User: The target is a TRASH domain-containing protein from Lachnospiraceae, possibly just one domain of it: MKEAHCKHCGKRIYNDEIALNIKIFGKQVGYIRCYDCLSEFLGCKSDKLRKTSLFYKNTGCSIFQVKYTYEGEPNE

The starting binder is a nanobody: QVQLQESGGGLVQPGGSLRLSCAASGTIVRYAALGWYRQAPGKERELVASILTDLLINYAESVEGRFTISRDNVKNTLYLQMNSLKPEDTAMYYCRDFRYNSWGQGTQVTVSS

The two are predicted to dock like this:
Amino acid sequence: MKEAHCKHCGKRIYNDEIALNIKIFGKQVGYIRCYDCLSEFLGCKSDKLRKTSLFYKNTGCSIFQVKYTYEGEPNE
Amino acid sequence: QVQLQESGGGLVQPGGSLRLSCAASGTIVRYAALGWYRQAPGKERELVASILTDLLINYAESVEGRFTISRDNVKNTLYLQMNSLKPEDTAMYYCRDFRYNSWGQGTQVTVSS
């Protein structure tokens, strides 16, 4: 399985990070950041970003239900 | 093209209140990630408040409890309600759209006795 990485720092990222980028920036976002780089860019603590992703996922937000390939493309 | 225009700044006494407005075009405020920044003379521009999603609302520690960020989706406008203003809140205030990395021209807030 190909791995997704943060475009800013190269860190391995997972589906929830990709989904949060899309939720904040829209479907056509091309520059996907990990939680730490999102935190720096947006001025929002990374643990708050993680908690918010979990909340969206657990409450059924469709963006968070999609399985993404590396670089943020939907695998559907 | 995103265009952001701030208004509502002015001179106010300590303890007073102001509401800043950021009228937007080229972006839909309901779905945008937006924020307020400020810059005092000789200092770096700093985040004051942001609304990144309906569930991601953030405030600088120095303004938490005194300032409230909100949106009016009908008027396509972002607001910053500033209560209990202090002289250290004196700055040029800027609206930002994070999706397009767009900024307004700013509105001056001056808190002085």

How does it sit on the target?

Reply: Mostly through CDR2, with residues numbered sequentially along each chain. Binder L52 rests on target L42, while binder T53 meets target K23 and I24 and hydrogen-bonds to target Y56. Binder L55 lies against target F55 and Y56, and binder L56 against the helical target residues K48, L49 and T52. The backbone of binder I57 and binder N58 both hydrogen-bond to target K48.

Binder L47, in the framework, touches target G43 in a loop. From CDR3, binder F98 covers target L42 and binder R99 reaches target F25. Every structure and effect on binding here is a computed estimate, not a measurement.

User: Does the binder bind the target better with A33M?

Reply: No, it is predicted to be far worse. Binder A33, in CDR1, only grazes target I24, and with methionine there is no reliable pose to inspect. The longer side chain may simply not fit. The starting sequence remains the working design.

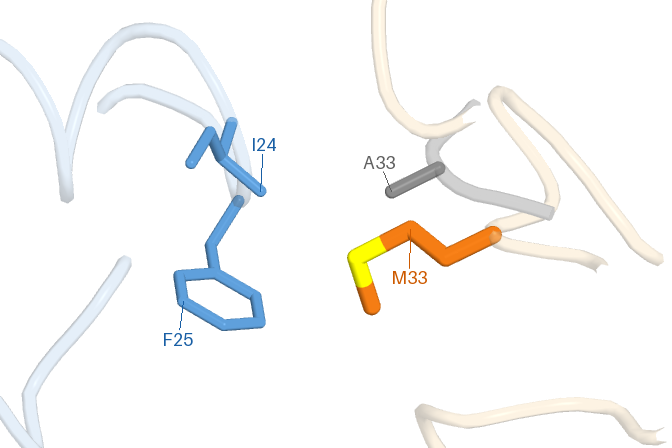
A33M near target I24 and F25, with the old side chain gray, the new one orange and target residues blue. Each close-up shows one of several predicted models, with close polar atoms joined by dashes; the text counts only contacts that most of the models share.

User: Does the T53I/L55M/L56F variant bind better or worse than the working design?

Reply: Worse; predicted binding drops sharply, and the model cannot place the binder with confidence. Isoleucine lacks the hydroxyl that binder T53 can offer target Y56, and phenylalanine puts a rigid ring where binder L56 meets target K48, L49 and T52. With three simultaneous swaps, none can be singled out.

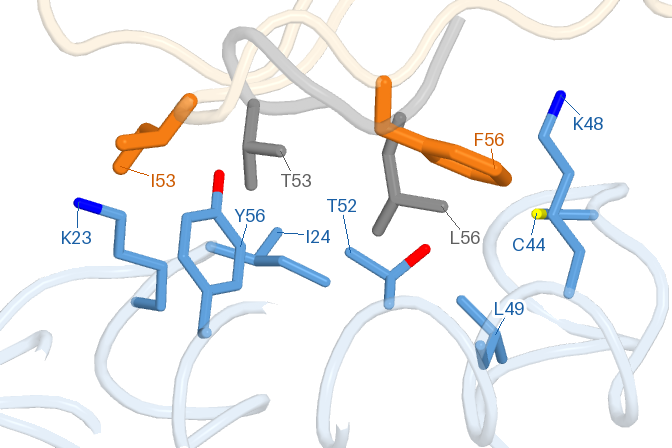
L56F and T53I laid onto the earlier design's pose, near target K23, I24, K48, L49, T52 and Y56.

User: Is L52K a stronger binder, a weaker binder, or no change?

Reply: A much weaker binder, by prediction, with no dependable pose. Binder L52 makes a hydrophobic contact with target L42. Lysine would bring a charge into that greasy patch, probably at a high cost in lost hydration.

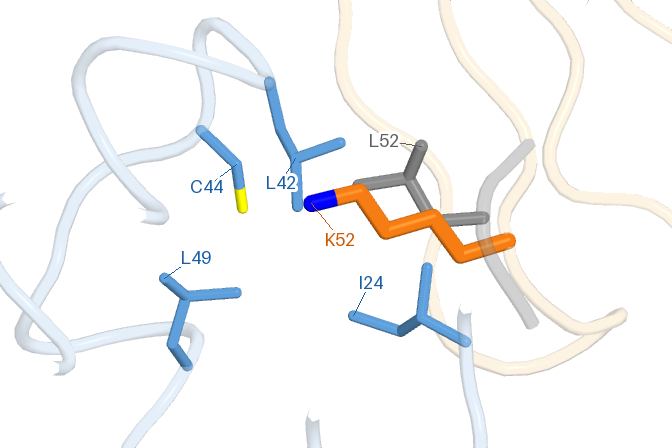
L52K laid onto the earlier design's pose, among target I24, L42, C44 and L49.

User: With T53S/I57T, does the binder hold onto the target any differently?

Reply: Yes, it is expected to lose much of its hold. Binder S53 keeps the hydrogen bond to target Y56 but, a methyl group shorter, no longer leans on target K23 and I24. Binder T57 retains the backbone bond to target K48. Binder L47 also leaves target G43, and binder N58 releases target K48. Lost packing is a plausible cause, though either swap could be responsible.

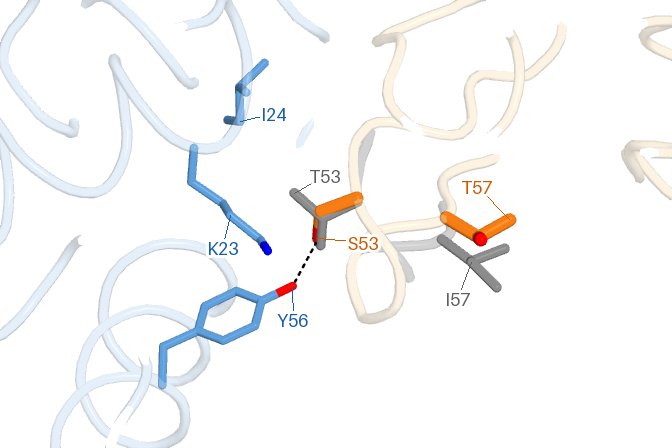
T53S and I57T, with target K23, I24 and Y56.

User: Suppose we introduce L52I/I57W. What happens to binding?

Reply: Predicted binding increases, and this becomes the working design. Binder I52 keeps target L42 and adds target I24, so its earlier branch may suit that hydrophobic patch. Binder W57 makes the same backbone bond to target K48, with no new contact from its ring. Binder F98 picks up target F41, while binder L56 slips off target T52. The contacts point toward I52, but the two swaps share the result.

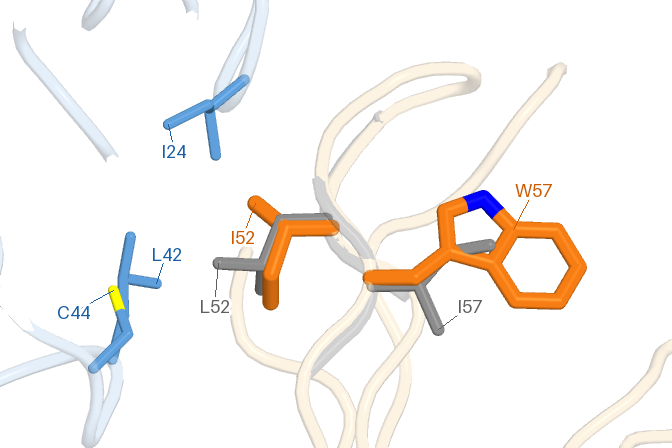
L52I and I57W, with target I24, L42 and C44.

User: Predict the consequence of I52P for target engagement.

Reply: Probably much weaker engagement. Binder P52 still touches target I24 and L42, but its neighbours rearrange. Binder L47 moves from target G43 to L42 and binder S50 bonds to the target L42 backbone, while binder D54 loses its packing on target Y56 and binder N58 its bond to target K48. Proline's constrained backbone may distort CDR2.

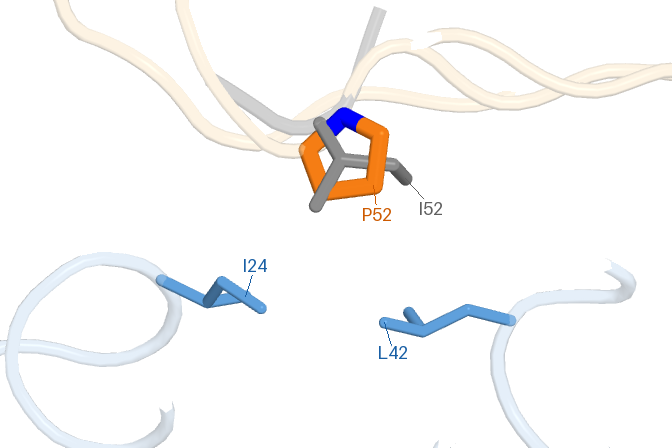
I52P beside target I24 and L42.

User: Is binding any better with Y31D?

Reply: No, the prediction is about the same. Neither residue at this CDR1 position stays in touch with the target. Binder R99 gains a bond to the target I24 backbone and binder R96 comes off target F41, with little net effect. The working design keeps Y31.

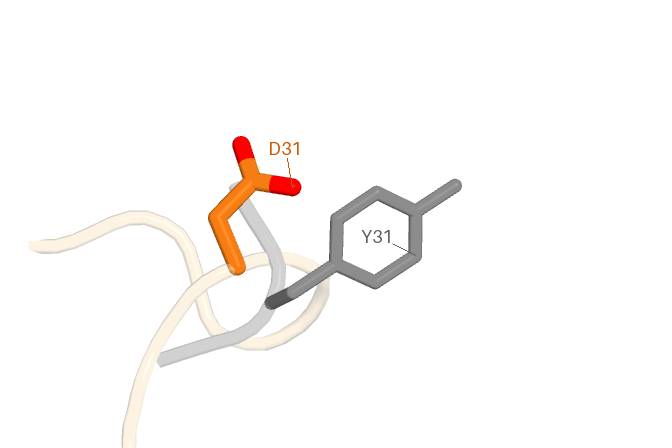
Y31D, with no target residue close enough to be drawn.

User: Would L56G/F98S bind better or worse than the working design?

Reply: Far worse, according to the model, which finds no convincing pose. Glycine removes the binder side chain lying on target K48 and L49, and serine replaces the ring covering target F41 and L42. Stripping two hydrophobic contacts at once likely explains it, though their shares are unknown.

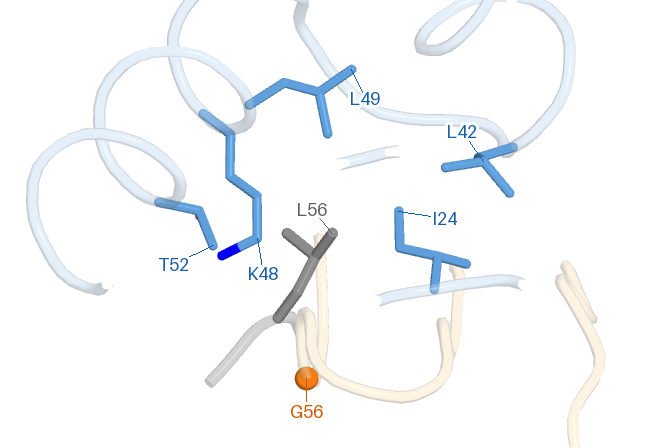
L56G near target I24, L42, K48, L49 and T52.

User: Where does R30K/L55D fall: stronger, weaker or no change?

Reply: No real change is predicted, so neither swap is adopted. Binder position 30 has no lasting target contact either way. Binder D55 still lies against target F55 and Y56 and adds a hydrogen bond to Y56, while binder D54 loses its own, perhaps an even exchange. Binder N58 switches its bond from target K48 to the target G43 backbone.

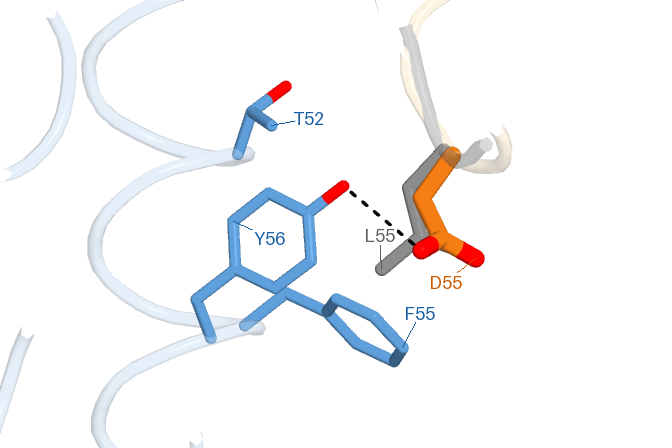
L55D beside target T52, F55 and Y56.

User: Does F98Y change how the binder holds on?

Reply: Yes, it is predicted to hold on better, and Y98 joins the working design. The binder's ring covers target F41 and L42 just as before. The added hydroxyl shows no new bond, so the contacts don't explain the gain.

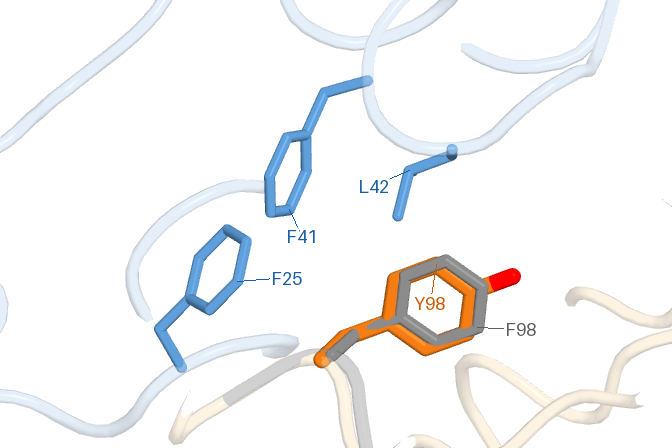
F98Y near target F25, F41 and L42.

User: What happens to binding if we introduce I52L/L55R/R99N?

Reply: Computed binding decreases, so the working design stands. Back as leucine, binder position 52 keeps target L42 but gives up I24. Binder R55 preserves the contacts with target F55 and Y56. Binder N99 only brushes target F25, where arginine both packed and bonded to the backbone. The losses at 52 and 99 look likelier causes than R55, but that is an inference.

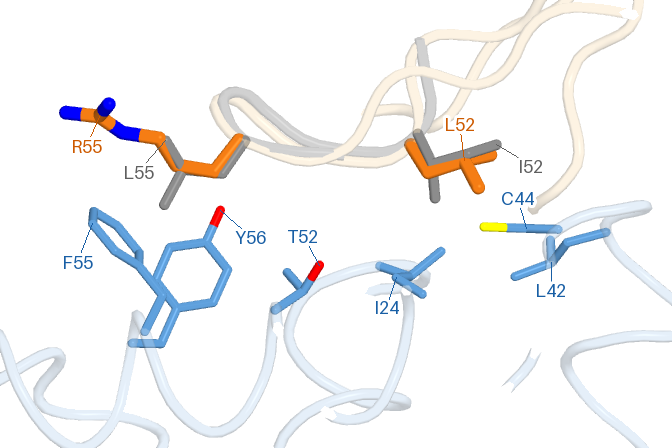
L55R and I52L, with target I24, L42, C44, T52, F55 and Y56.

User: What would D54E/L56Y/R96F do to target engagement?

Reply: Probably weaken it greatly. Binder E54 adds a salt bridge to target K23, and binder Y56 adds contact with target C44 and a bond to the target K45 backbone. However, binder F96 loses the arginine's contact with target F41, and binder W57 and N58 both let go of target K48. The bulky tyrosine may displace that stretch of CDR2, though it isn't tested alone. New contacts need not mean a better fit.

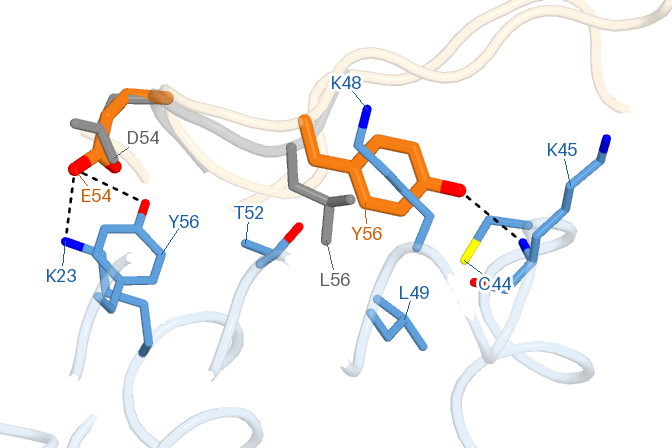
L56Y and D54E, with target K23, C44, K45, K48, L49, T52 and Y56.

User: Does the binder do better with L56H alone?

Reply: No, the predicted binding is far worse. Binder H56 still meets target K48 and L49 and even hydrogen-bonds to target T52, while binder N101 gains target F41. No lost contact accounts for the drop. A flat, polar ring may be a poor substitute for leucine against this helix.

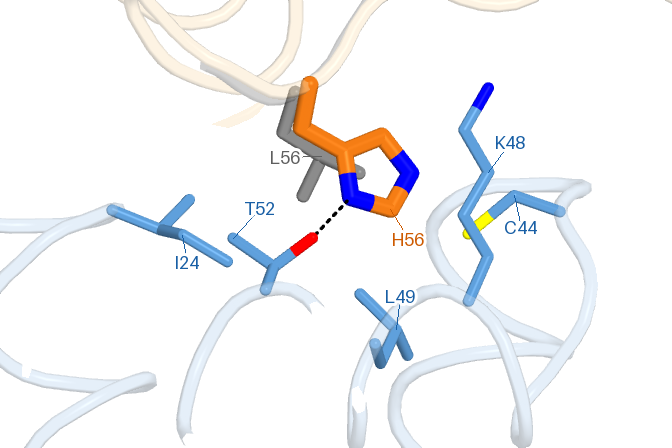
L56H among target I24, C44, K48, L49 and T52.

User: Is N58V/N101I better or worse than the working design?

Reply: Worse; modelled binding drops a long way. Binder V58 cannot make the asparagine's hydrogen bond to target K48 and only skims target L42, G43 and C44. Binder L47 also loses target G43. Binder position 101 has no consistent contact before or after, so suspicion falls on V58. The L55D-containing variant loses the K48 bond harmlessly but gains another, so having some polar partner may be what matters.

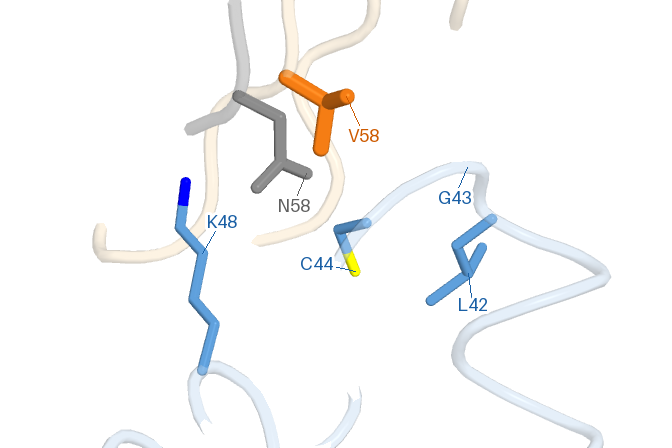
N58V near target L42, G43, C44 and K48.

User: Sort I28N/R30K/Y98V: stronger binder, weaker binder or no change?

Reply: A stronger binder in the prediction, and all three swaps enter the working design. Binder positions 28 and 30 make no stable target contact, old or new. Binder V98 keeps target L42 but leaves F41, and binder R99 loses its bond to the target F25 backbone. In exchange, the framework engages: binder Y37 packs against target L42 and bonds to its backbone, and binder L47 reaches target C44. Valine may make room for this, though it isn't isolated, and tyrosine's earlier gain shows that smaller isn't simply better.

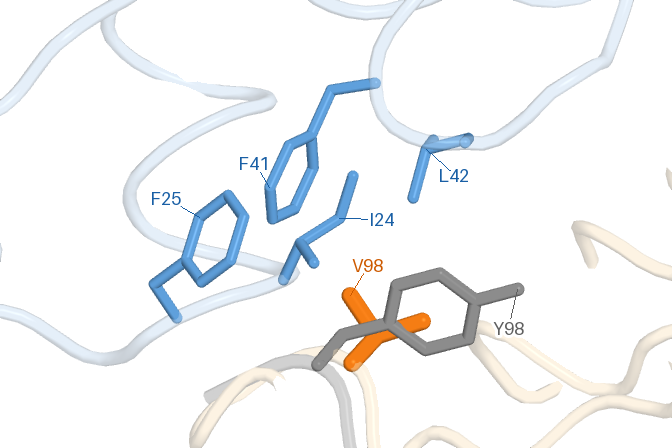
Y98V near target I24, F25, F41 and L42.

User: If we swap in L56T/R99V, is the hold any different?

Reply: Yes, the predicted hold falls steeply, leaving no trustworthy pose. Threonine is shorter and more polar than the binder leucine spanning target K48, L49 and T52. Valine lacks the reach of binder R99, which now bonds to the target I24 backbone and lies on target F25. Either loss could matter.

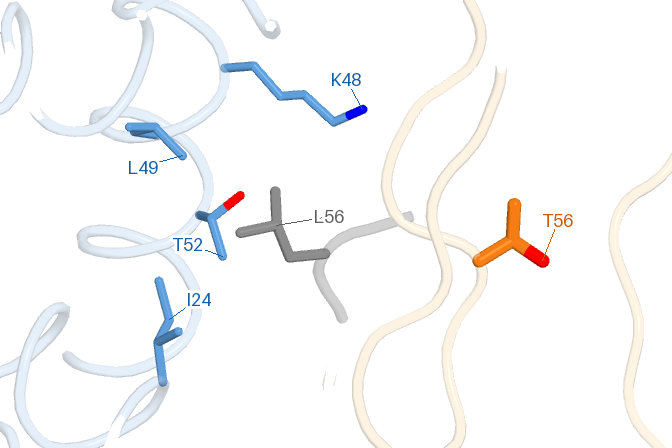
L56T laid onto the earlier design's pose, near target I24, K48, L49 and T52.

User: Say we introduce L55Y. What happens to binding?

Reply: Predicted binding stays put, and the working design keeps leucine. Binder Y55 retains target F55 and Y56, including its backbone bond to Y56, and adds target T52. Binder T53 gains packing on target Y56 as binder D54 loses its bond there. Position 55 seems tolerant, perhaps because a backbone bond asks little of the side chain.

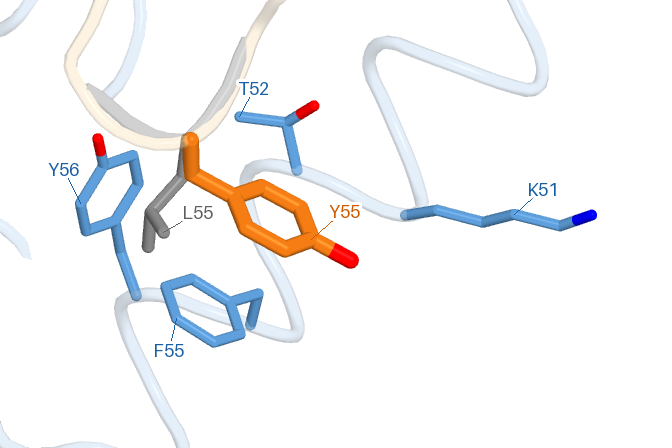
L55Y beside target K51, T52, F55 and Y56.

User: What do you predict for target engagement with L56R?

Reply: Probably far weaker engagement. Binder R56 fails to keep the leucine's contacts with target K48, L49 and T52, and the pose shifts. Binder T53 and D54 lose their bonds to target Y56, and binder L55 leaves target F55, despite new contacts around target G43 and K48. A long, charged side chain seems unsuited to this spot, especially beside a lysine.

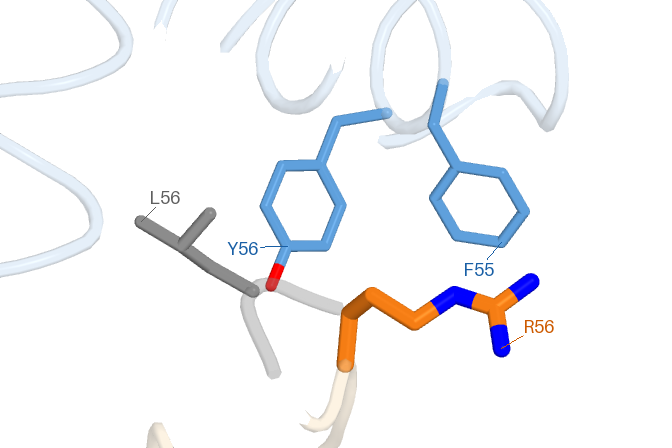
L56R with the old binder laid onto the new pose, near target F55 and Y56.

User: Which design comes out best overall, and what does this target want?

Reply: The best carries I28N/R30K/L52I/I57W/F98V relative to the start. It is predicted to bind far better, with a confidently modelled interface: QVQLQESGGGLVQPGGSLRLSCAASGTNVKYAALGWYRQAPGKERELVASIITDLLWNYAESVEGRFTISRDNVKNTLYLQMNSLKPEDTAMYYCRDVRYNSWGQGTQVTVSS

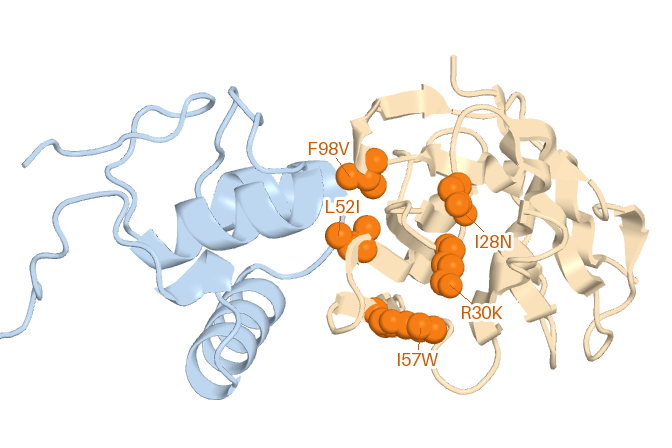
The whole final complex, with the target pale blue, the binder pale orange and side chains that differ from the start as orange spheres.

The predictions favor aliphatic side chains at two CDR2 positions. Binder 56 wants leucine against target K48, L49 and T52: every variant replacing it fares far worse, including histidine and arginine on their own. Binder 52 does best as isoleucine, against target I24, and lysine and proline are to be avoided there.

Around these, the predictions favor keeping binder T53 and D54 bonded to target Y56, binder N58 and the backbone of 57 bonded to target K48, and binder R96 and R99 reaching target F41 and F25. That evidence comes from combined swaps and is less certain. Target L42 appears to want hydrophobic cover, supplied in the best design by binder V98 and framework Y37, with binder L47 on the adjoining target loop.

Binder 33 is best left small. Binder 55 accepts quite different side chains, and binder 30 and 31 appear to matter little. Throughout, the predictions favor preserving the fit of CDR2 over adding a hydrogen bond or salt bridge at its expense.